The target is the [ribosomal protein bS18]-alanine N-acetyltransferase of Faecalibacillus intestinalis, or possibly one domain of it: MSIREMKVDDLKRIVELEKDLFLSPWNEEDFIHELKENPMAGYYILEKENQIIGYIGLWFLGDQCQITTIATDRHFQGQGYASQLMEYALEKSEELHYQNVNLEVRVSNVKAIALYQKFGFKNVAVRKRYYSNGEDAYLMIKELEG

The starting design is a 63-residue minibinder: RKLTIAEALARFKKKYPEEYKEVIAAMKVQSPRYLRNLISGLRNQGKIDEETAEELREVVNSL

This is the structural model for those sequences.
Amino acid sequence: MSIREMKVDDLKRIVELEKDLFLSPWNEEDFIHELKENPMAGYYILEKENQIIGYIGLWFLGDQCQITTIATDRHFQGQGYASQLMEYALEKSEELHYQNVNLEVRVSNVKAIALYQKFGFKNVAVRKRYYSNGEDAYLMIKELEG
Amino acid sequence: RKLTIAEALARFKKKYPEEYKEVIAAMKVQSPRYLRNLISGLRNQGKIDEETAEELREVVNSL
């Protein structure tokens, strides 16, 4: 099992996962833009037995790291793989001396919120009507060493 | 409902012309979820205020 940088050749599988996991999935053009044109982006995949089973996307913006996406194949959820991706992202952000890591999460996603709280993220704001179905998001932030 | 899409974008352009250029370019090619992440990043960096971010989220949700 390993985490490595996402490549264009991965995108067929990544887009399949996006469509399966998200109501408003990123399309292939979004990922191509991130990989080829966004110098502030870091996209990483989790492989198990030569299968892509998850990924995480990061934007390094000033002194902050924003998690743009984190996903695990449905068949592999609940087995600690999202935690491995999160550990990797936090390690990257700490190594690069970012002040915080932040994300938005559906207010209804109790399991994800609990995971983020376990990693030290705190709910700091409500983003009203963040999602296309009208659901709010929590803005969650983890302050890094300081 | 308070503002039309056109009104929200006109207000955004006046207040934050550089951020406007970035968001408009992204709206031509990027998915709604990408756009929400972009708006959030701008807000979290303090490049736009919360009122503008709320108005832009409504624009994106109308697309």

The site on the target offers aromatic and aliphatic surface (F22, W26, W59, L61, Y130), acidic residues (E18, D30, E34, E37, E104) and a basic stretch from R127 to R129. The binder meets it with helices 3 and 4 and the loop before helix 3. All structures and outcomes here come from computed models of the complex, not from measurements. Every swap is made in the binder and compared with the current lead, the best design so far.

We begin with P32Y and N37S in helix 3. P32 only grazes target S24, while N37 rests against target W59 and hydrogen-bonds to target Q66 and T68. Would this variant lose grip on the target?

Result: Yes, its predicted grip loosens greatly. No reliable bound arrangement emerges, so we cannot apportion the blame.

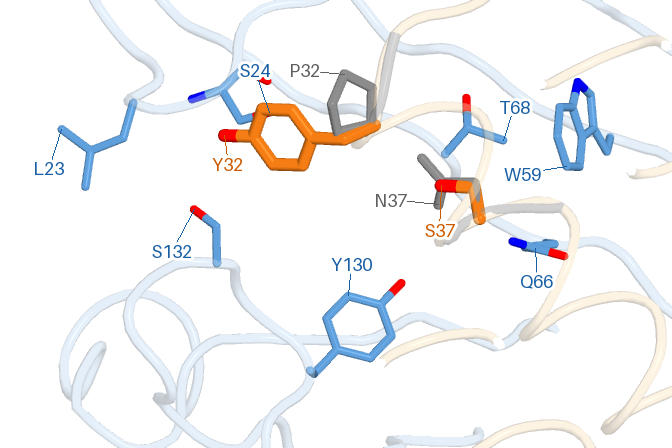
P32Y and N37S overlaid on the earlier pose, with old side chains gray, new ones orange, and target L23, S24, W59, Q66, T68, Y130 and S132 blue. Here and below, any dashes link polar atoms that lie close in one sampled model; the discussion ignores those that don't recur across predictions.

The next round pairs Y34L with R36Y, also in helix 3. Y34 nestles against target W26, D30 and W59 and hydrogen-bonds to target H33 and E34. R36 hydrogen-bonds to target S24 and leans on target Y130. What is the expected affinity change?

Result: A large predicted decrease, with no trustworthy pose. Leucine cannot make tyrosine's side-chain hydrogen bonds, which may be part of the cost.

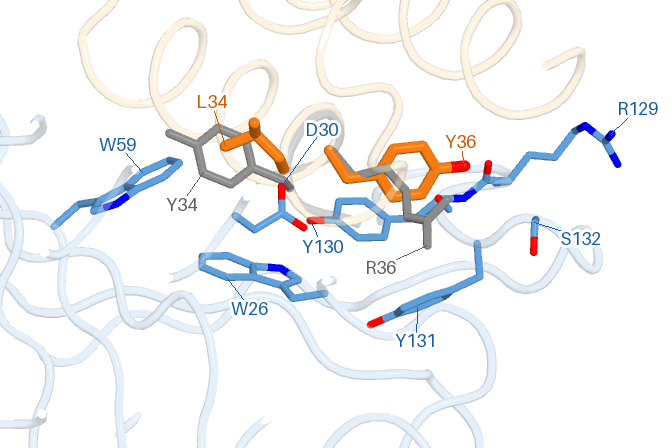
Y34L and R36Y overlaid on the earlier pose, near target W26, D30, W59 and Y130.

Further along helix 3 come G41A and Q45L. The backbone of G41 hydrogen-bonds to target Q66, and Q45 lies against target L61. Which binds more strongly, the variant or the current lead?

Result: The variant appears stronger in the model and becomes the current lead. A41 trades the hydrogen bond for contact with target W59, and L45 stays on target L61. Nonpolar side chains probably suit this greasy patch, though the credit belongs to the pair.

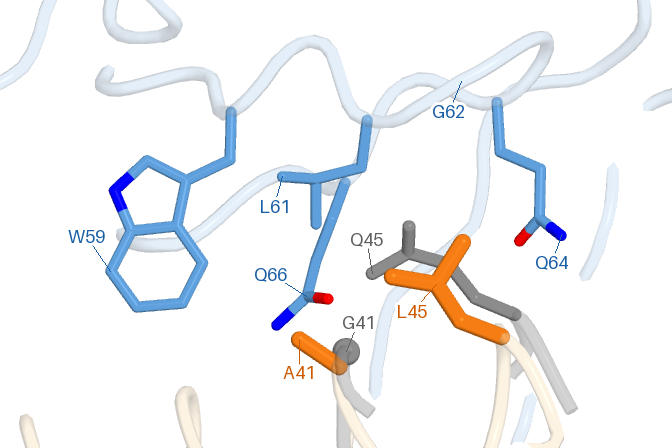
G41A and Q45L beside target W59, L61, Q64 and Q66.

In helix 4, E50 forms a salt bridge with target R127. Would E50D loosen the binder's hold?

Result: Yes, the modelled hold loosens. D50 finds no lasting partner, and binder S40 also loses its hydrogen bond to target R127. Aspartate keeps the charge but, one methylene shorter, apparently lacks the reach.

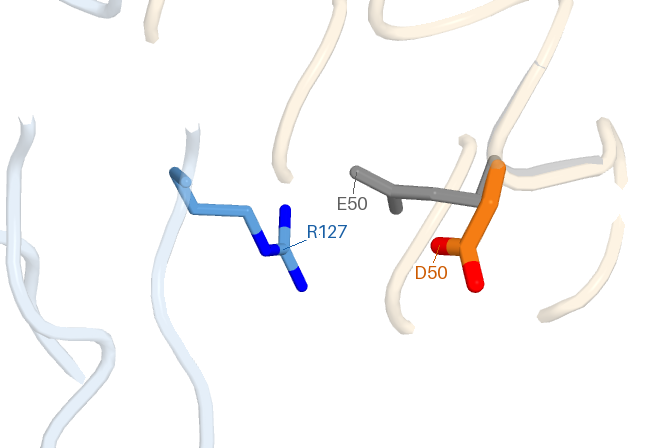
E50D beside target R127.

Now take R33I with S40E, both in helix 3. R33 forms a salt bridge with target E18, lies across target F22, S24 and W26, and hydrogen-bonds to that serine's backbone. S40 hydrogen-bonds to target E104 and R127. What should happen to affinity?

Result: A large computed drop, and the binder cannot be placed with confidence. Isoleucine cannot form the salt bridge, and target E104 may repel the new glutamate. Either could be responsible.

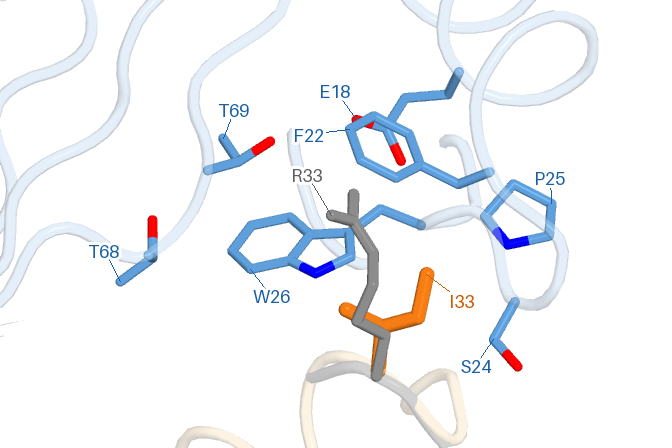
R33I overlaid on the earlier pose, near target E18, F22, S24 and W26.

R33Y and E50R replace the binder's salt-bridge partners for target E18 and R127, respectively. How does this variant rank against the current lead?

Result: The lead is predicted to bind more strongly. The variant sits differently, and neither new residue keeps a steady contact. Those charge pairs may help to position the binder.

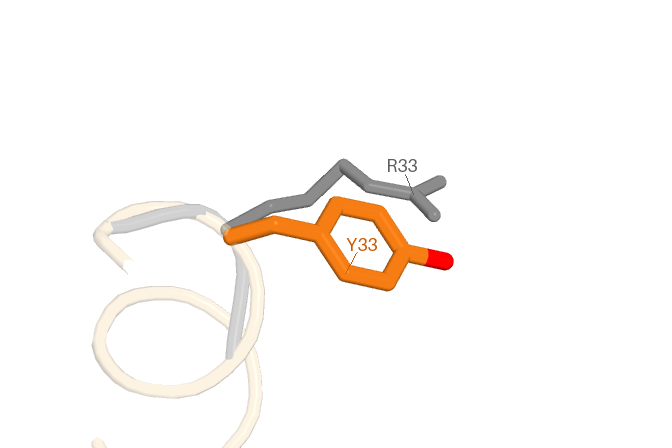
R33Y with the designs overlaid and no target residue drawn.

Consider L38Y and R43Y in helix 3. L38 just brushes target W59, and R43 sits near the like charge of target R127. Would the variant lose grip?

Result: Yes, its computed grip loosens. Y38 still hardly reaches target W59. Y43 settles against target R127, but hydrogen bonds from binder S40 to target R127 and from binder R57 to target K128 disappear. Those losses may outweigh any relief from repulsion.

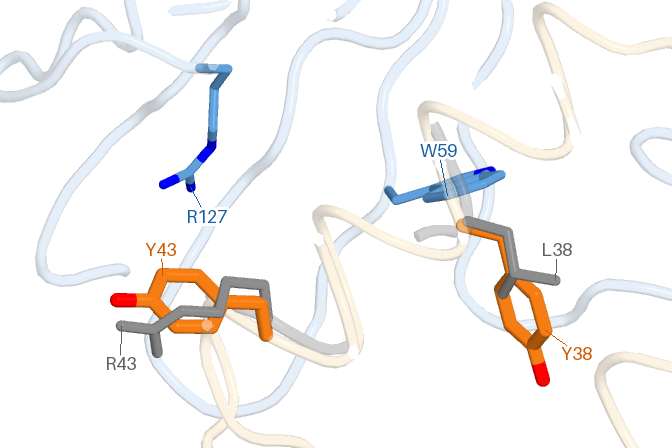
L38Y and R43Y with target W59 and R127.

This round makes N37P alone. In the current lead, N37 touches target W59 and T68 and hydrogen-bonds to the target's Q66 and T68 backbone. What affinity change do we expect?

Result: A predicted decrease. P37 keeps the contact with target W59 and its backbone bond to target Q66, but the side-chain hydrogen bonds go, as does binder R33's bond to target S24. The amide probably matters, and proline may also strain the helix.

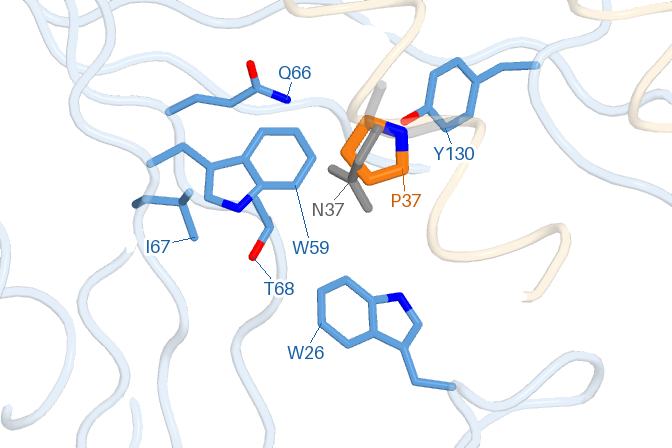
N37P among target W26, W59, Q66 and T68.

Next, S40K replaces the serine bonded to target E104 and R127, and A41M replaces the alanine on target W59. Which design binds more strongly?

Result: The current lead, by a wide predicted margin. The variant has no dependable pose. Long side chains may crowd this closely fitting face of helix 3.

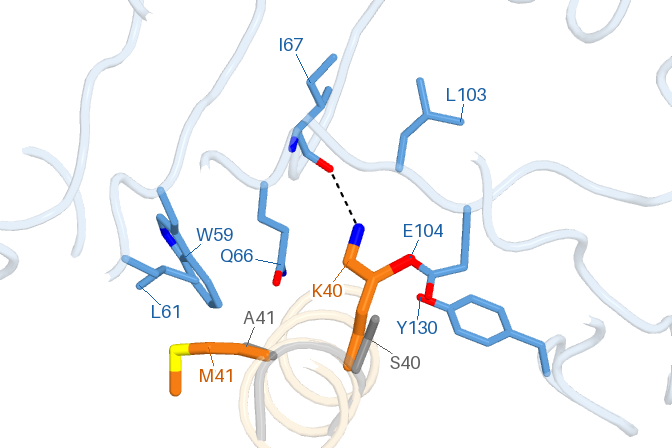
S40K and A41M near target W59, L61, Q66 and E104.

Binder S31, in the loop, hydrogen-bonds to target D30, while N44 in helix 3 hydrogen-bonds to target Q64, N102 and R127. Would S31E with N44S cost the binder grip?

Result: Yes, a great deal in the prediction, which yields no convincing complex. Glutamate may be repelled by target D30, and serine may be too short to stand in for asparagine. This round cannot separate the two.

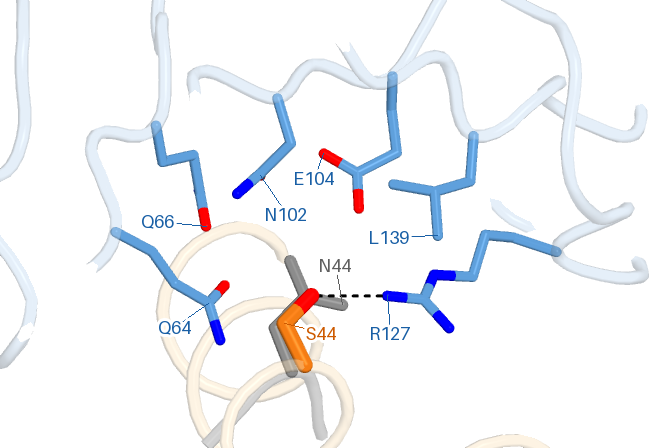
N44S near target Q64, N102 and R127.

Y34L and S40E now come together, replacing the ring against target W26 and W59 and the hydroxyl bonded to target E104 and R127. What is the expected effect on affinity?

Result: A large modelled decrease, with the binder's placement uncertain. Lost aromatic packing and charge repulsion are plausible causes, but neither swap has been tested alone.

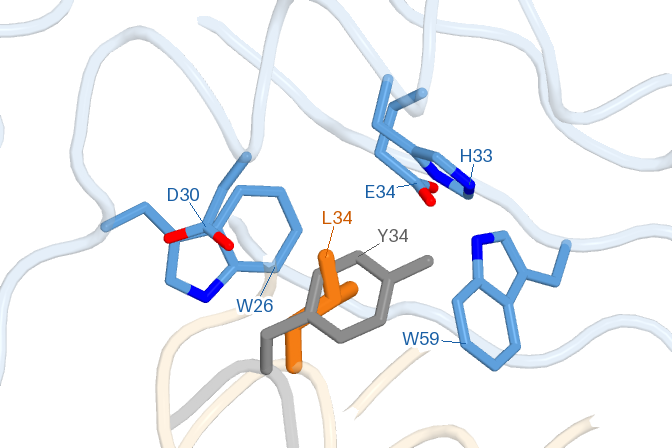
Y34L among target W26, D30, H33, E34 and W59.

Take R36W with N37A. R36 leans on target Y130 and bonds to its backbone, and N37 bonds to target Q66 and T68. Is the variant or the current lead the stronger binder?

Result: The lead is computed to be stronger. W36 spreads over target S24, Y130, Y131 and S132, while A37 keeps only its contact with target W59 and backbone bond to target Q66. As with proline, the missing amide may be the cost, and added surface does not rescue the design.

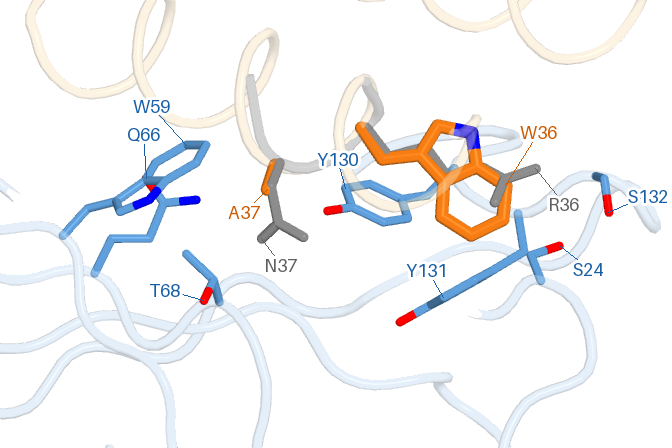
R36W and N37A near target S24, W59, Q66, T68 and Y130.

R33N changes the arginine paired with target E18, and A41L changes the alanine against target W59. Would the grip slacken?

Result: Yes, it is predicted to. The binder adopts another pose, in which neither new residue holds a contact. Lost charge and reach at 33, extra bulk at 41, or both may displace it.

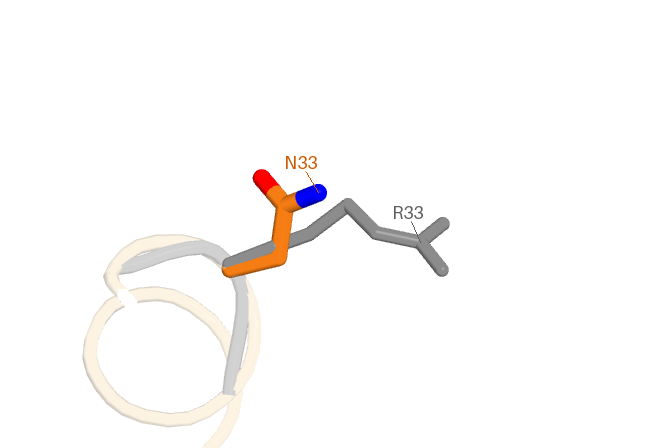
R33N with the designs superimposed and no target residue drawn.

Back in helix 4, E58 lies against target R129 and forms a salt bridge with it. What affinity change should E58D bring?

Result: A predicted increase, so D58 joins the current lead. It keeps the salt bridge, and binder E54 now also touches and pairs with target R129. Binder R36 gains contact with target S132, though binder R33 loses its bond to target S24. The shorter acid may leave room for a neighbour to share the arginine.

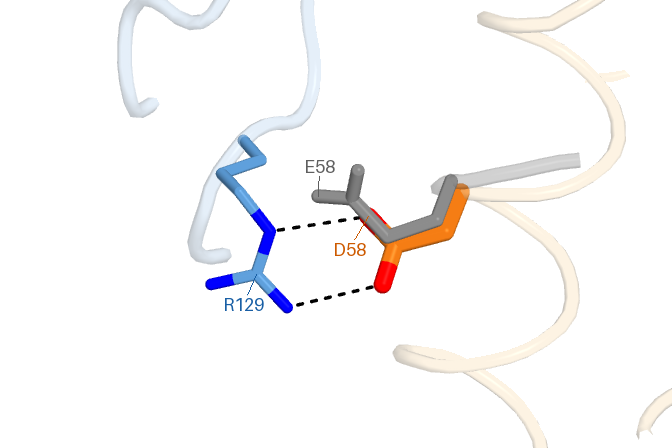
E58D beside target R129.

This round makes A41Y alone, where the alanine's methyl group meets target W59. Which ranks as the stronger binder?

Result: The current lead, by far, according to the model. Y41 touches target W59 and L61, but binder Y34 loses target H33, and binder N44 loses its backbone bond to target Q64. The ring probably wedges helix 3 out of its fit, consistent with the losses in the methionine and leucine rounds.

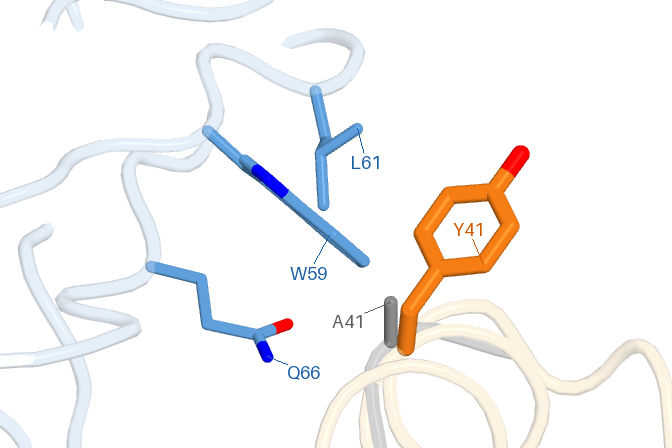
A41Y with target W59, L61 and Q66.

Now pair V29K with R36S. V29, in helix 2, skims target N27 and E29, while R36 hydrogen-bonds to target S24 and Y130 and touches target S132. Would this variant lose grip?

Result: No, its predicted grip tightens, and both swaps enter the current lead. K29 forms a salt bridge with target E37, and S36 still touches target Y130. Binder Q30 gains contact with target H33, and binder R33 regains its bond to target S24. The new charge pair is a plausible contributor, but neither swap is isolated.

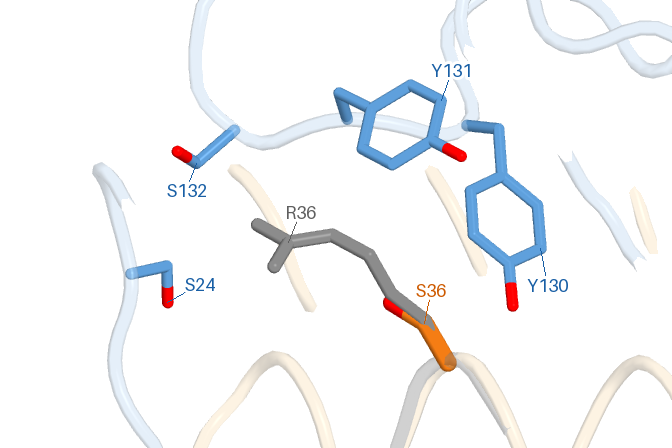
R36S near target S24, Y130, Y131 and S132.

E50Y and R57D both fall in helix 4. E50 pairs with target R127. R57 lies against target R127, despite their like charges, and target Y130, and it bonds to the backbone of target K128. Which way should affinity move?

Result: Sharply down, in the prediction. D57 forms a salt bridge with target R127, but Y50 has no stable partner. Binder K29 also loses target E37, and binder N37 loses its bond to target T68. The new charge pair seems unable to repay the wider disruption.

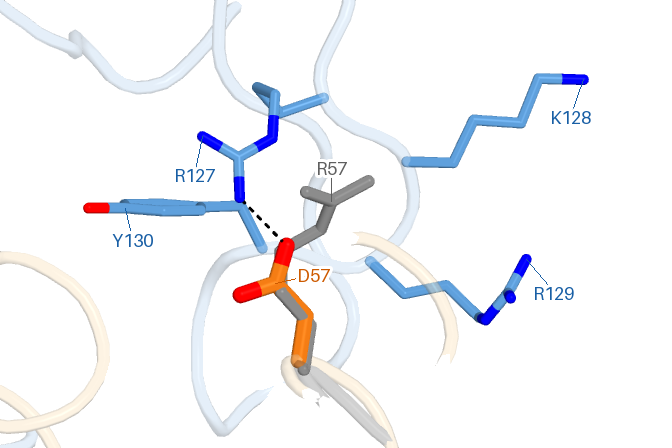
R57D with target R127, K128, R129 and Y130.

In the loop, S31 hydrogen-bonds to target D30 through both backbone and side chain. How does S31Y rank against the current lead?

Result: The lead is modelled as far stronger. Y31 touches target H33 instead, binder Q30 loses that histidine, and binder R33 no longer lies against target F22 and S24. The small serine probably pins the loop and so positions its neighbours.

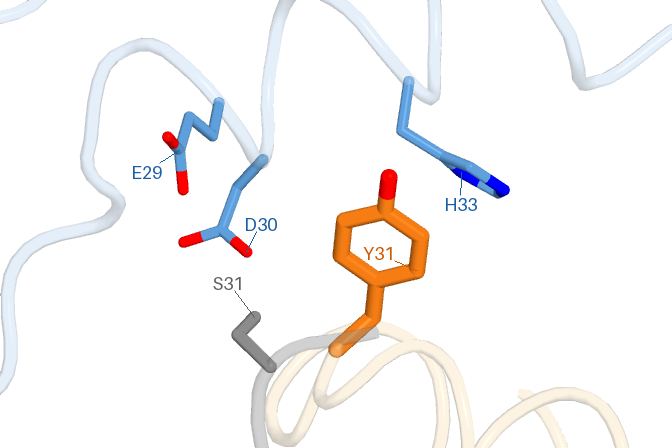
S31Y with the designs overlaid, near target E29, D30 and H33.

Y34F removes the hydroxyl that bonds to target H33 and E34, and R57A trims the side chain that meets target R127, K128 and Y130. Would the hold weaken?

Result: Yes, the computed hold weakens. F34 keeps the ring's packing without the hydrogen bonds, A57 merely grazes target R129, and binder E50 loses its salt bridge to target R127. Both the hydroxyl and the arginine may matter, in unknown shares.

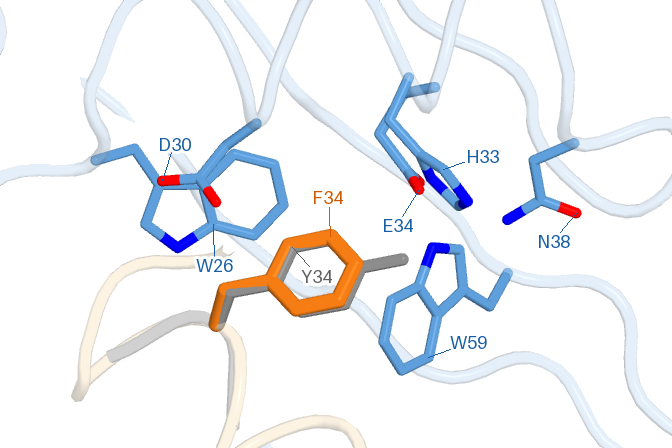
Y34F among target W26, D30, H33, E34 and W59.

The best design overall carries V29K, R36S, G41A, Q45L and E58D. Its interface is confidently modelled, and it is predicted to bind far better than the start: RKLTIAEALARFKKKYPEEYKEVIAAMKKQSPRYLSNLISALRNLGKIDEETAEELRDVVNSL

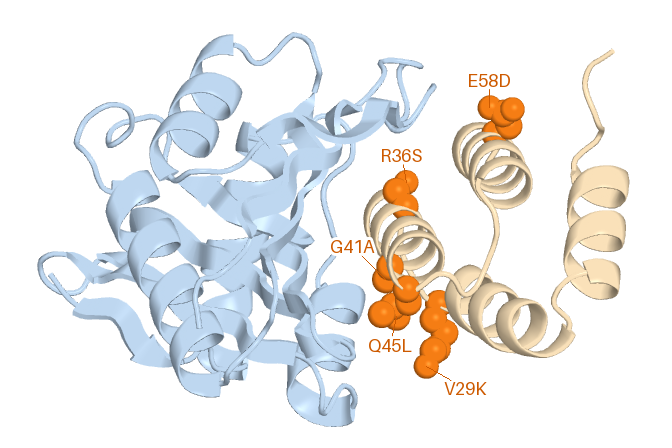
The final complex, with the target pale blue, the binder pale orange and the side chains changed from the start as orange spheres.

So what does this target want from a binder? The predictions favor a close-fitting helix 3, entered through a serine at 31 that bonds to target D30. Along it they favor keeping arginine at 33 for target E18, tyrosine at 34 for packing and hydrogen bonds, and compact polar side chains at 37, 40 and 44, although much of that evidence comes from paired swaps. Over target W59 and L61, they favor a small alanine at 41 together with leucine at 45.

Around that core, the predictions favor charges of the proper reach: glutamate at 50 for target R127, aspartate at 58 with glutamate at 54 for target R129, and lysine at 29 for target E37, tested only alongside serine at 36. They disfavor bulk at 31 and 41, proline at 37, and the variants carrying long charged residues at 40. Nor do they reward the variants that replace binder R43 or R57, so a like charge near target R127 is not enough reason to remove a residue.